# Side-chain replacements in a minibinder against a RodZ-like domain

Our target is the cytoskeleton protein RodZ-like C-terminal domain-containing protein from Rhodospirillaceae.

Target sequence: MLAAQGEARVVLRATSDSWILLRRNGALVVRRLLRKGDVYAVPDAEGLTLSVNESGGVEVYVDGRRASGGGGRNGIHLDPNRLKSGH

Starting minibinder: HSKEEELSEEEQDIKDRAIIRAQMILQKVKEEMKKEGKSSKKEFKKRFKKWAKKVSKKKGFSPEFIKYMDEARAEYADEAVEELEEEIAEN

Here is the predicted structure of the unmutated complex.
């Protein structure tokens, strides 16, 4: 379980080396390699989607609790309310 | 705006998967060349294309996917080579 970081309700944790993409409104806003153990805070998660190279390589936390993330690896919505309804 | 080449959800998915695949290959080439102490842009591009061809054949990537992979290579390779040069120089 990861603690919330200020106003960042959504946090990503890499369990293996993972390339991530974050998009908002079709625009690619983040393209980044997360190394195993890296933690990436997403302070403005509304409207963002996550794509990742491997299902399960990145864990999504909302308000400090592990979220299901919708089960895919492409176009996972990171809106906090969507994530909370998944587990 | 909706007048431009607006990508469908399916097309965006293909593009994102191709970008990610290209990033994986860029990273692999960077790591290989770092071990050898090499940072030539020409050699980097050559190795990327060799890996991309091998993976595309093995996975059966569509022409559209391959197009997006090459676009991602063209867009991000210089950044990867610059990172490689810095990592070699710091060791």
């Amino acid at each position: 379980m990861l603690a919330a970081q200020g106003e960042a309700r959504v946090v990503l944790r890499a369990t293996s080396d993972s390339w991530i993409l974050l998009r908002r409104n079709g625009a690619l806003v983040v393209r980044r390699l997360l190394r195993k153990g890296d933690v990436y805070a997403v302070p403005d998660a509304e409207g963002l989607t996550l794509s990742v190279n491997e299902s399960g390589g990145v864990e999504v936390y909302v308000d400090g609790r592990r979220a299901s993330g919708g089960g895919g690896r492409n176009g996972i919505h990171l809106d906090p309310n969507r994530l909370k309804s998944g587990h | 705006h909706s007048k431009e080449e607006e990508l469908s959800e399916e097309e965006q998915d293909i593009k994102d998967r191709a970008i990610i695949r290209a990033q994986m290959i860029l990273q692999k080439v960077k790591e290989e060349m770092k071990k050898e102490g090499k940072s030539s842009k020409k050699e980097f591009k050559k190795r990327f294309k060799k890996w991309a061809k091998k993976v595309s054949k093995k996975k059966g990537f569509s022409p559209e996917f391959i197009k997006y992979m090459d676009e991602a290579r063209a867009e991000y390779a210089d950044e990867a080579v610059e990172e490689l040069e810095e990592e070699i120089a710091e060791n």

Every structure and effect we discuss comes from computation, and none from experiment.

## The middle of the first helix

We begin with three replacements in the binder: Asp16 to Ser, Ile20 to Leu and Gln23 to Leu. Together they are predicted to be harmful. Both leucines keep their predecessors' partners, and Leu20 also reaches target Trp19. But Asp16 lies against target Leu21 and forms a salt bridge with target Arg23, whereas serine offers only a hydrogen bond to that arginine. The lost charge pair is a plausible cause.

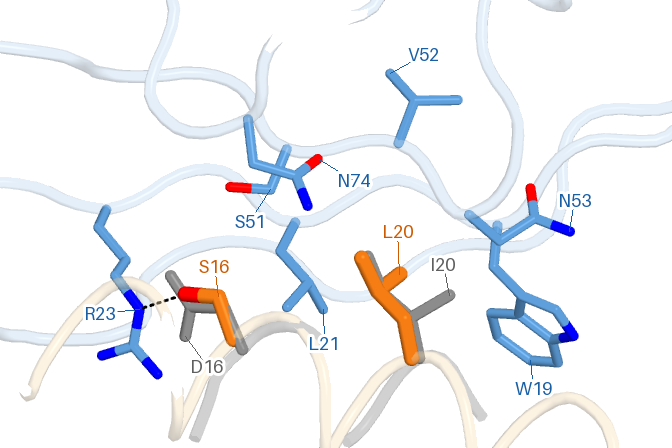
Binder Ile20 to Leu and Asp16 to Ser, old side chains gray and new ones orange, with target residues including Trp19, Leu21 and Arg23 in blue. Each close-up shows one of several predicted models, with close polar atoms joined by dashes; the text goes by what most predictions agree on, which may be fewer bonds.

Back on the starting design, we try Ile20 to Gln, Glu31 to Tyr and Tyr76 to Gln. This variant is expected to reduce affinity sharply. It has no reliable placement, so we can only consider what is removed: a hydrophobic side chain on the target's strands, a salt bridge to target Arg35, and an aromatic ring against target Arg31.

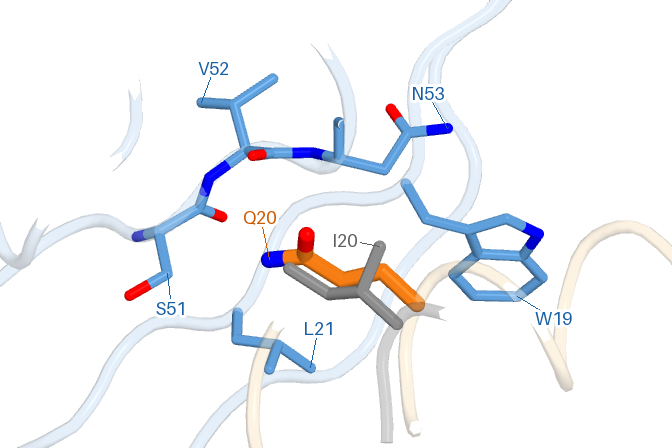
Binder Ile20 to Gln, with target Trp19, Leu21, Ser51, Val52 and Asn53.

Now take Arg17 to Gln alone, which is predicted to be helpful. The arginine simply rests against target Asn74. Glutamine fits against target Arg73 and Asn74 and hydrogen-bonds to both, as well as to the backbone of target Val52. A neutral amide that both donates and accepts hydrogen bonds probably suits this spot better than a positive charge near Arg73. Although binder Met24 loses touch with target Asn53, this variant becomes the parent sequence, the one we build on.

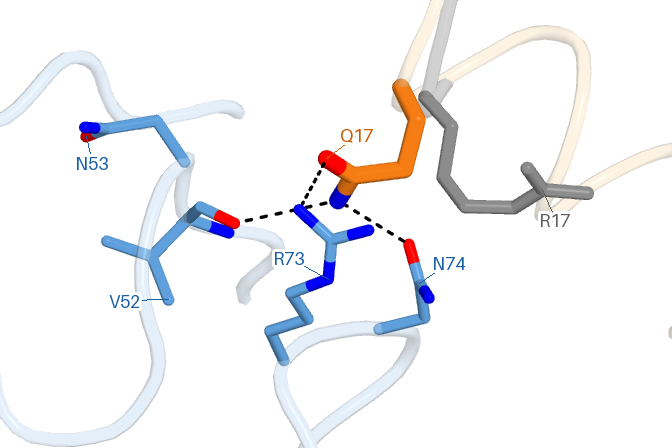
Binder Arg17 to Gln, beside target Val52, Asn53, Arg73 and Asn74.

One position earlier, Asp16 to Arg is predicted to be very harmful. The new side chain has the same charge as target Arg23, so a salt bridge presumably turns into repulsion. No dependable bound arrangement emerges.

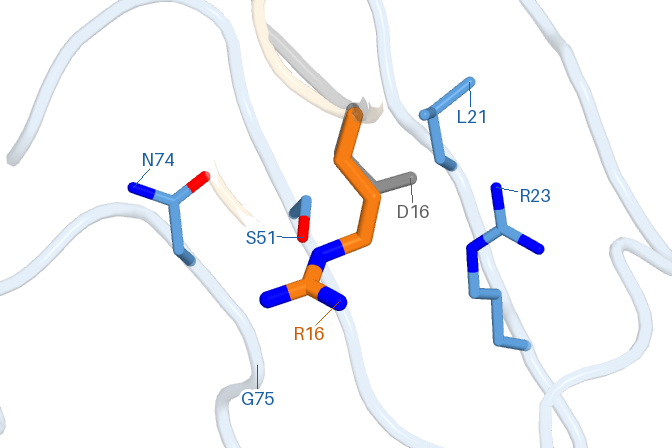
Binder Asp16 to Arg, laid onto the earlier design's pose near target Leu21, Arg23 and Ser51.

What about Met24 to Trp? We expect it to reduce affinity. In the parent sequence, the methionine touches target Trp19; tryptophan keeps that partner and adds target Asp17 and Leu33. The contacts don't explain the setback, but they show that touching more of the target is no guarantee of a gain.

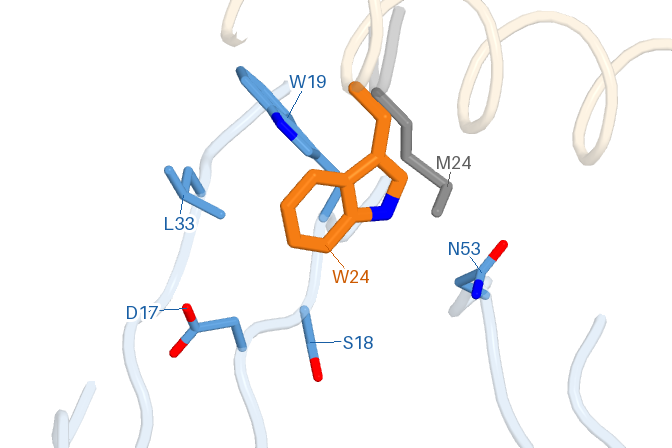
Binder Met24 to Trp, with target residues including Asp17, Trp19 and Leu33.

Changing binder Arg21 to Gln is predicted to be harmless, leaving things about where they were. Neither side chain makes lasting contact with the target, which fits that result. We keep the arginine.

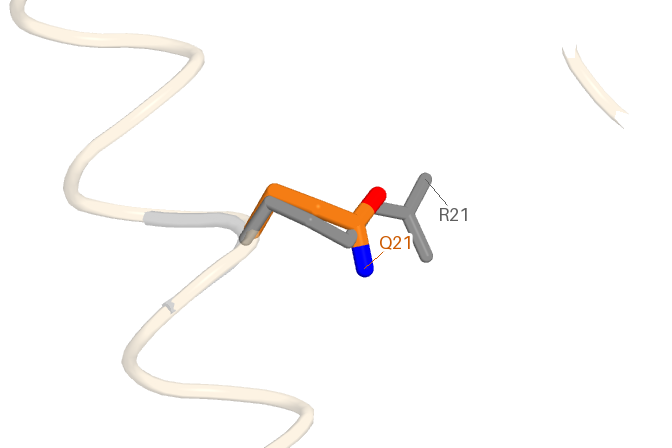
Binder Arg21 to Gln, with no target residue near enough to draw.

Next we combine Asp16 to Asn, Gln17 to Thr and Gln27 to Asn, and the expected affinity falls steeply. The complex cannot be modelled with confidence. Asparagine lacks the charge that pairs with target Arg23, threonine may be too short for Gln17's hydrogen bonds, and Asn27 may fall short of target Leu33. We can't separate these possibilities.

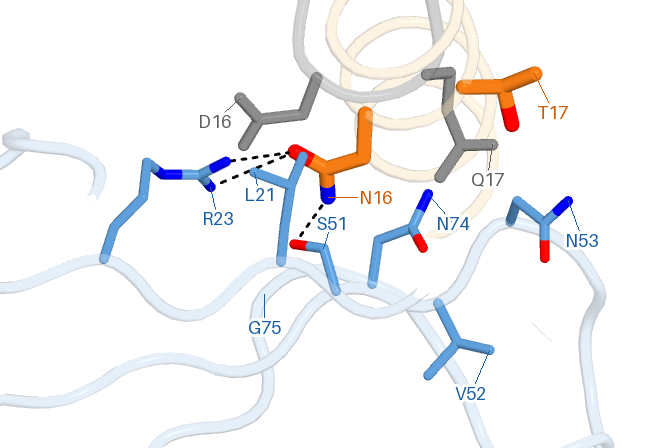
Binder Asp16 to Asn and Gln17 to Thr, near target Arg23, Val52 and Asn74.

## The edges of the interface and the strands between them

Moving outward, Gln12 to Asn, Asp13 to Pro and Glu31 to His are together predicted to be strongly harmful. The shorter Asn12 no longer holds against target Arg23, and His31 gives up the salt bridge to target Arg35. Pro13 still touches target Asn74, though proline can also disturb a helix. Both ends of the binding surface may therefore suffer.

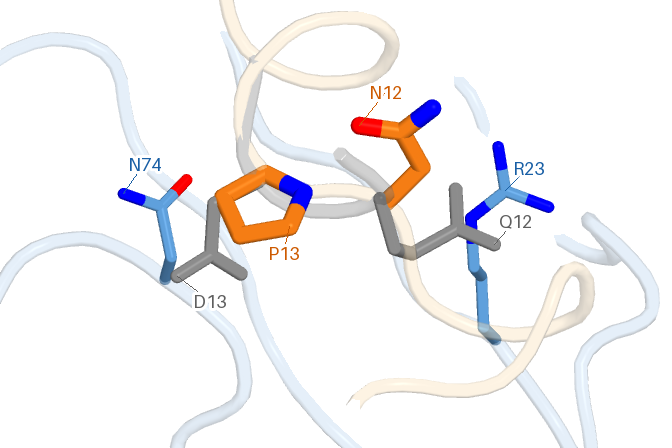
Binder Asp13 to Pro and Gln12 to Asn, with target Arg23 and Asn74.

Ile20 to Val, on its own, is expected to reduce affinity. Valine is just one carbon smaller, and it keeps target Leu21 and Asn53, but it loses Ser51 and Val52. Farther along the helix, binder Met24, Gln27 and Glu31 part from target Trp19, Leu33 and Arg35, respectively. This suggests that isoleucine helps seat the whole helix.

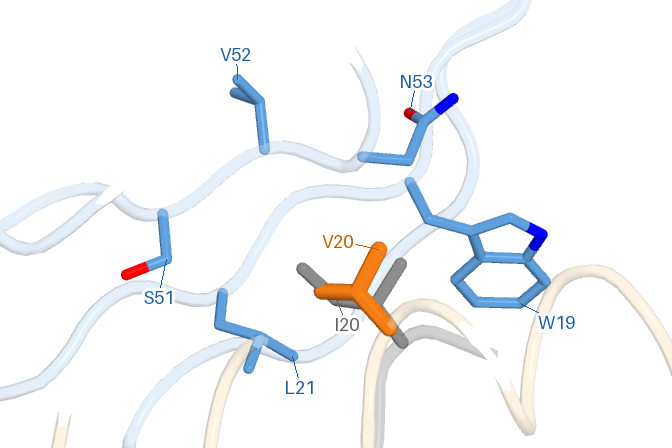
Binder Ile20 to Val, among target Trp19, Leu21, Ser51, Val52 and Asn53.

Over on the third helix, the prediction for Glu79 to Arg is that it does serious harm. Glutamate forms a salt bridge with target Arg31, while arginine finds no stable partner. As at position 16, we have probably traded attraction to a target arginine for repulsion.

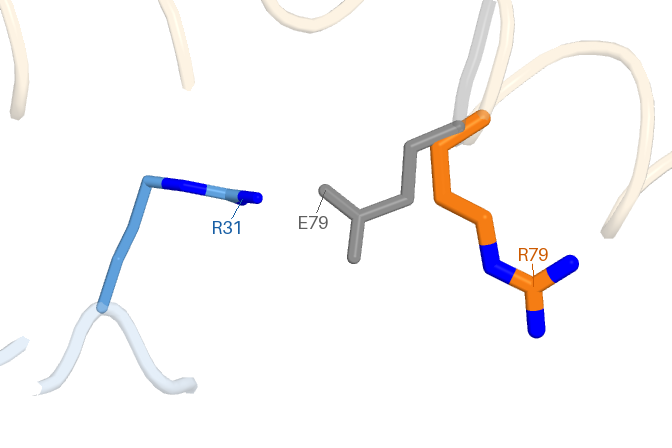
Binder Glu79 to Arg, with target Arg31.

Now consider Gln23 to Ser, Lys38 to Leu and Glu85 to Lys. This variant is expected to enhance affinity. Gln23 lies against target Trp19 and Arg31; the smaller serine keeps the tryptophan contact and hydrogen-bonds to the arginine. Binder Asp16 also gains a hydrogen bond to target Ser51. Positions 38, in a loop, and 85, in the third helix, have no persistent target contact before or after. Serine is thus the tempting explanation, but no variant isolates it. All three replacements enter the parent sequence.

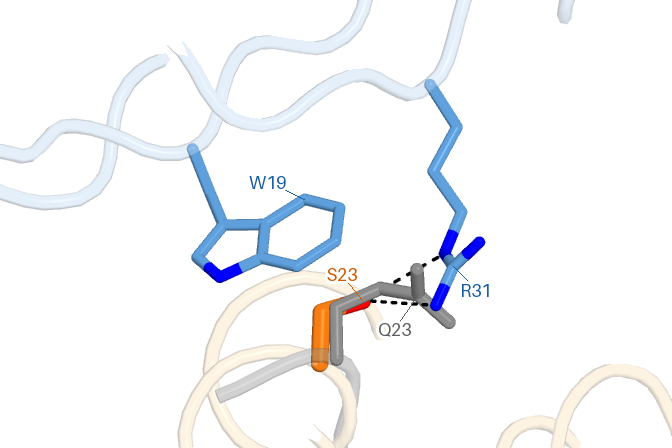
Binder Gln23 to Ser, beside target Trp19 and Arg31.

## The first helix against the target's strands and loops

On this new parent sequence, Lys15 to Gln, Ile20 to Val and Gln27 to Asp are predicted to be harmful. Position 15 has no regular partner either way. Valine again loses target Ser51 and Val52, and Asp27 only grazes target Trp19 and Leu33. Binder Asp16 gains packing against Ser51, but Glu31's salt bridge to target Arg35 disappears. The resemblance to valine alone suggests that position 20 contributes.

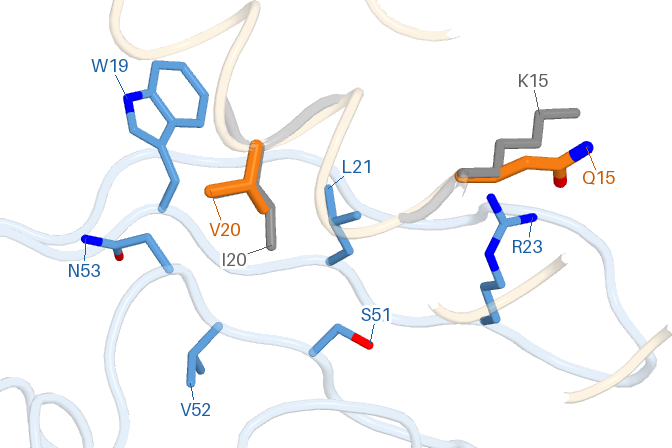
Binder Ile20 to Val and Lys15 to Gln, with target residues including Leu21, Arg23, Ser51 and Val52.

With Gln12 to Glu, Asp16 to Gln and Ser23 to Tyr, we expect greatly reduced affinity. There is no trustworthy bound structure to inspect. Glutamine removes the charge facing target Arg23, and an acid at position 12 evidently doesn't rescue the combination. Tyrosine may also crowd target Trp19 and Arg31.

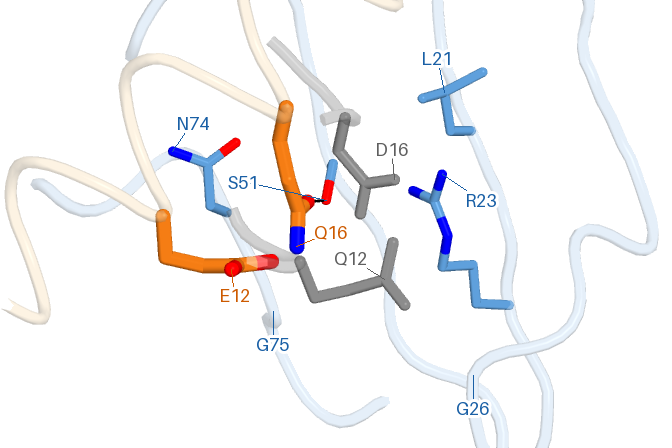
Binder Asp16 to Gln and Gln12 to Glu, near target Leu21, Arg23 and Ser51.

Another variant brings together Asp13 to Phe, Ile20 to Tyr and Met24 to Asn, and is predicted to be highly harmful. New contacts do form. Tyr20 hydrogen-bonds to the target's Val52 backbone and Asn24 to its Trp19, while Phe13 shifts from target Asn74 to Arg73. Binder Glu9 and Glu10 also engage that loop. However, binder Gln17 loses its hydrogen bonds to Val52 and Arg73, and Asp16 its packing against target Arg23. The bulky rings may be displacing interactions worth more than those gained.

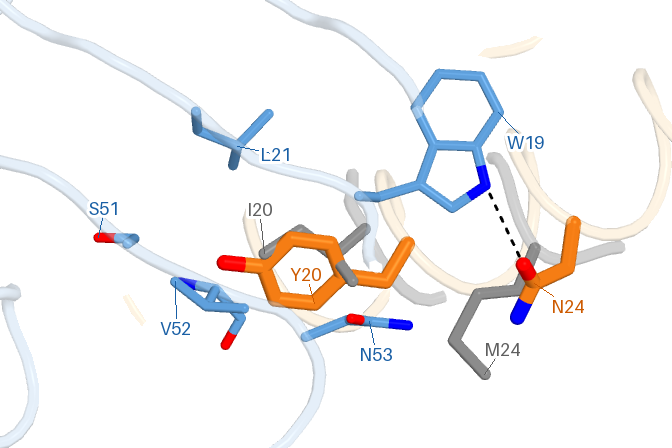
Binder Ile20 to Tyr and Met24 to Asn, with target Trp19, Leu21, Ser51, Val52 and Asn53.

For Leu26 to Tyr, the expectation is reduced affinity. Leucine only brushes target Arg31, and tyrosine makes no consistent contact at all. Binder Glu31 also loses its salt bridge to target Arg35, so the larger ring may act indirectly by shifting the helix.

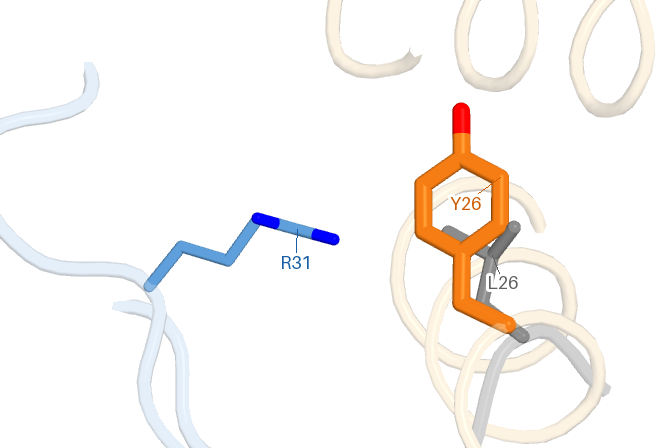
Binder Leu26 to Tyr, with target Arg31.

Asp13 to Asn, Lys15 to Ala and Gln17 to Leu are jointly predicted to be very harmful. Asn13 still meets target Asn74, and position 15 remains without a partner. Leu17 also touches Asn74, but it loses target Arg73, and its hydrocarbon side chain can make none of glutamine's hydrogen bonds. That loss is the likeliest cause, though the other replacements may contribute.

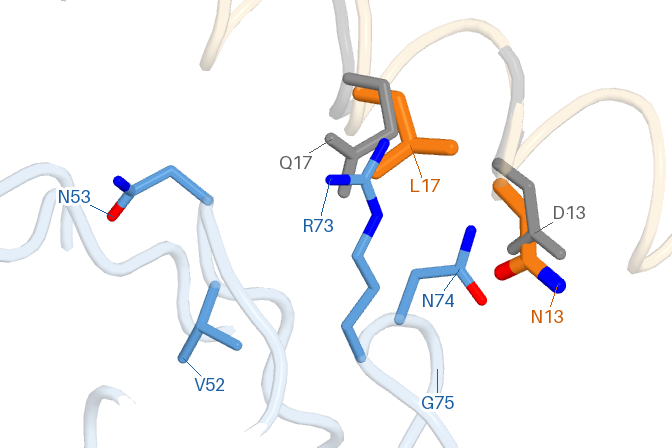
Binder Gln17 to Leu and Asp13 to Asn, near target Val52, Arg73 and Asn74.

## The whole interface

The best design carries Arg17 to Gln, Gln23 to Ser, Lys38 to Leu and Glu85 to Lys. Its interface is modelled with confidence, and the replacements together are expected to enhance affinity greatly over the start.

Final sequence: HSKEEELSEEEQDIKDQAIIRASMILQKVKEEMKKEGLSSKKEFKKRFKKWAKKVSKKKGFSPEFIKYMDEARAEYADEAVEELKEEIAEN

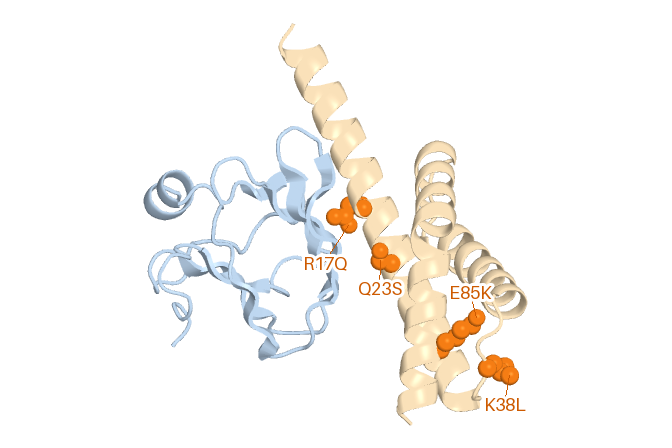
The final complex, with the target pale blue, the binder pale orange and side chains that differ from the start as orange spheres.

So what does this target want from a binder? The predictions favor a helix with a hydrophobic center, where Ile19 meets target Leu21 and Ile20 spans the strands from target Trp19 to Asn53. Beside it, they favor an acid at 16 for target Arg23 and glutamine at 17 for the target's Val52 backbone, Arg73 and Asn74. A small hydrogen-bonding serine at 23 probably suits target Arg31.

Around that center, binder Gln12, Asp13, Gln27 and Tyr76 supply packing, and Glu31 pairs with target Arg35. Glutamate is also favored over arginine at 79, although its salt bridge is not among the final design's contacts.

The predictions disfavor positive charges facing the target's arginines, a smaller side chain at 20, and large aromatic rings at 24 or 26. Less directly, the combined variants argue against neutralizing Asp16, giving up Gln17's hydrogen bonds, or putting leucine, glutamine or tyrosine in place of Ile20.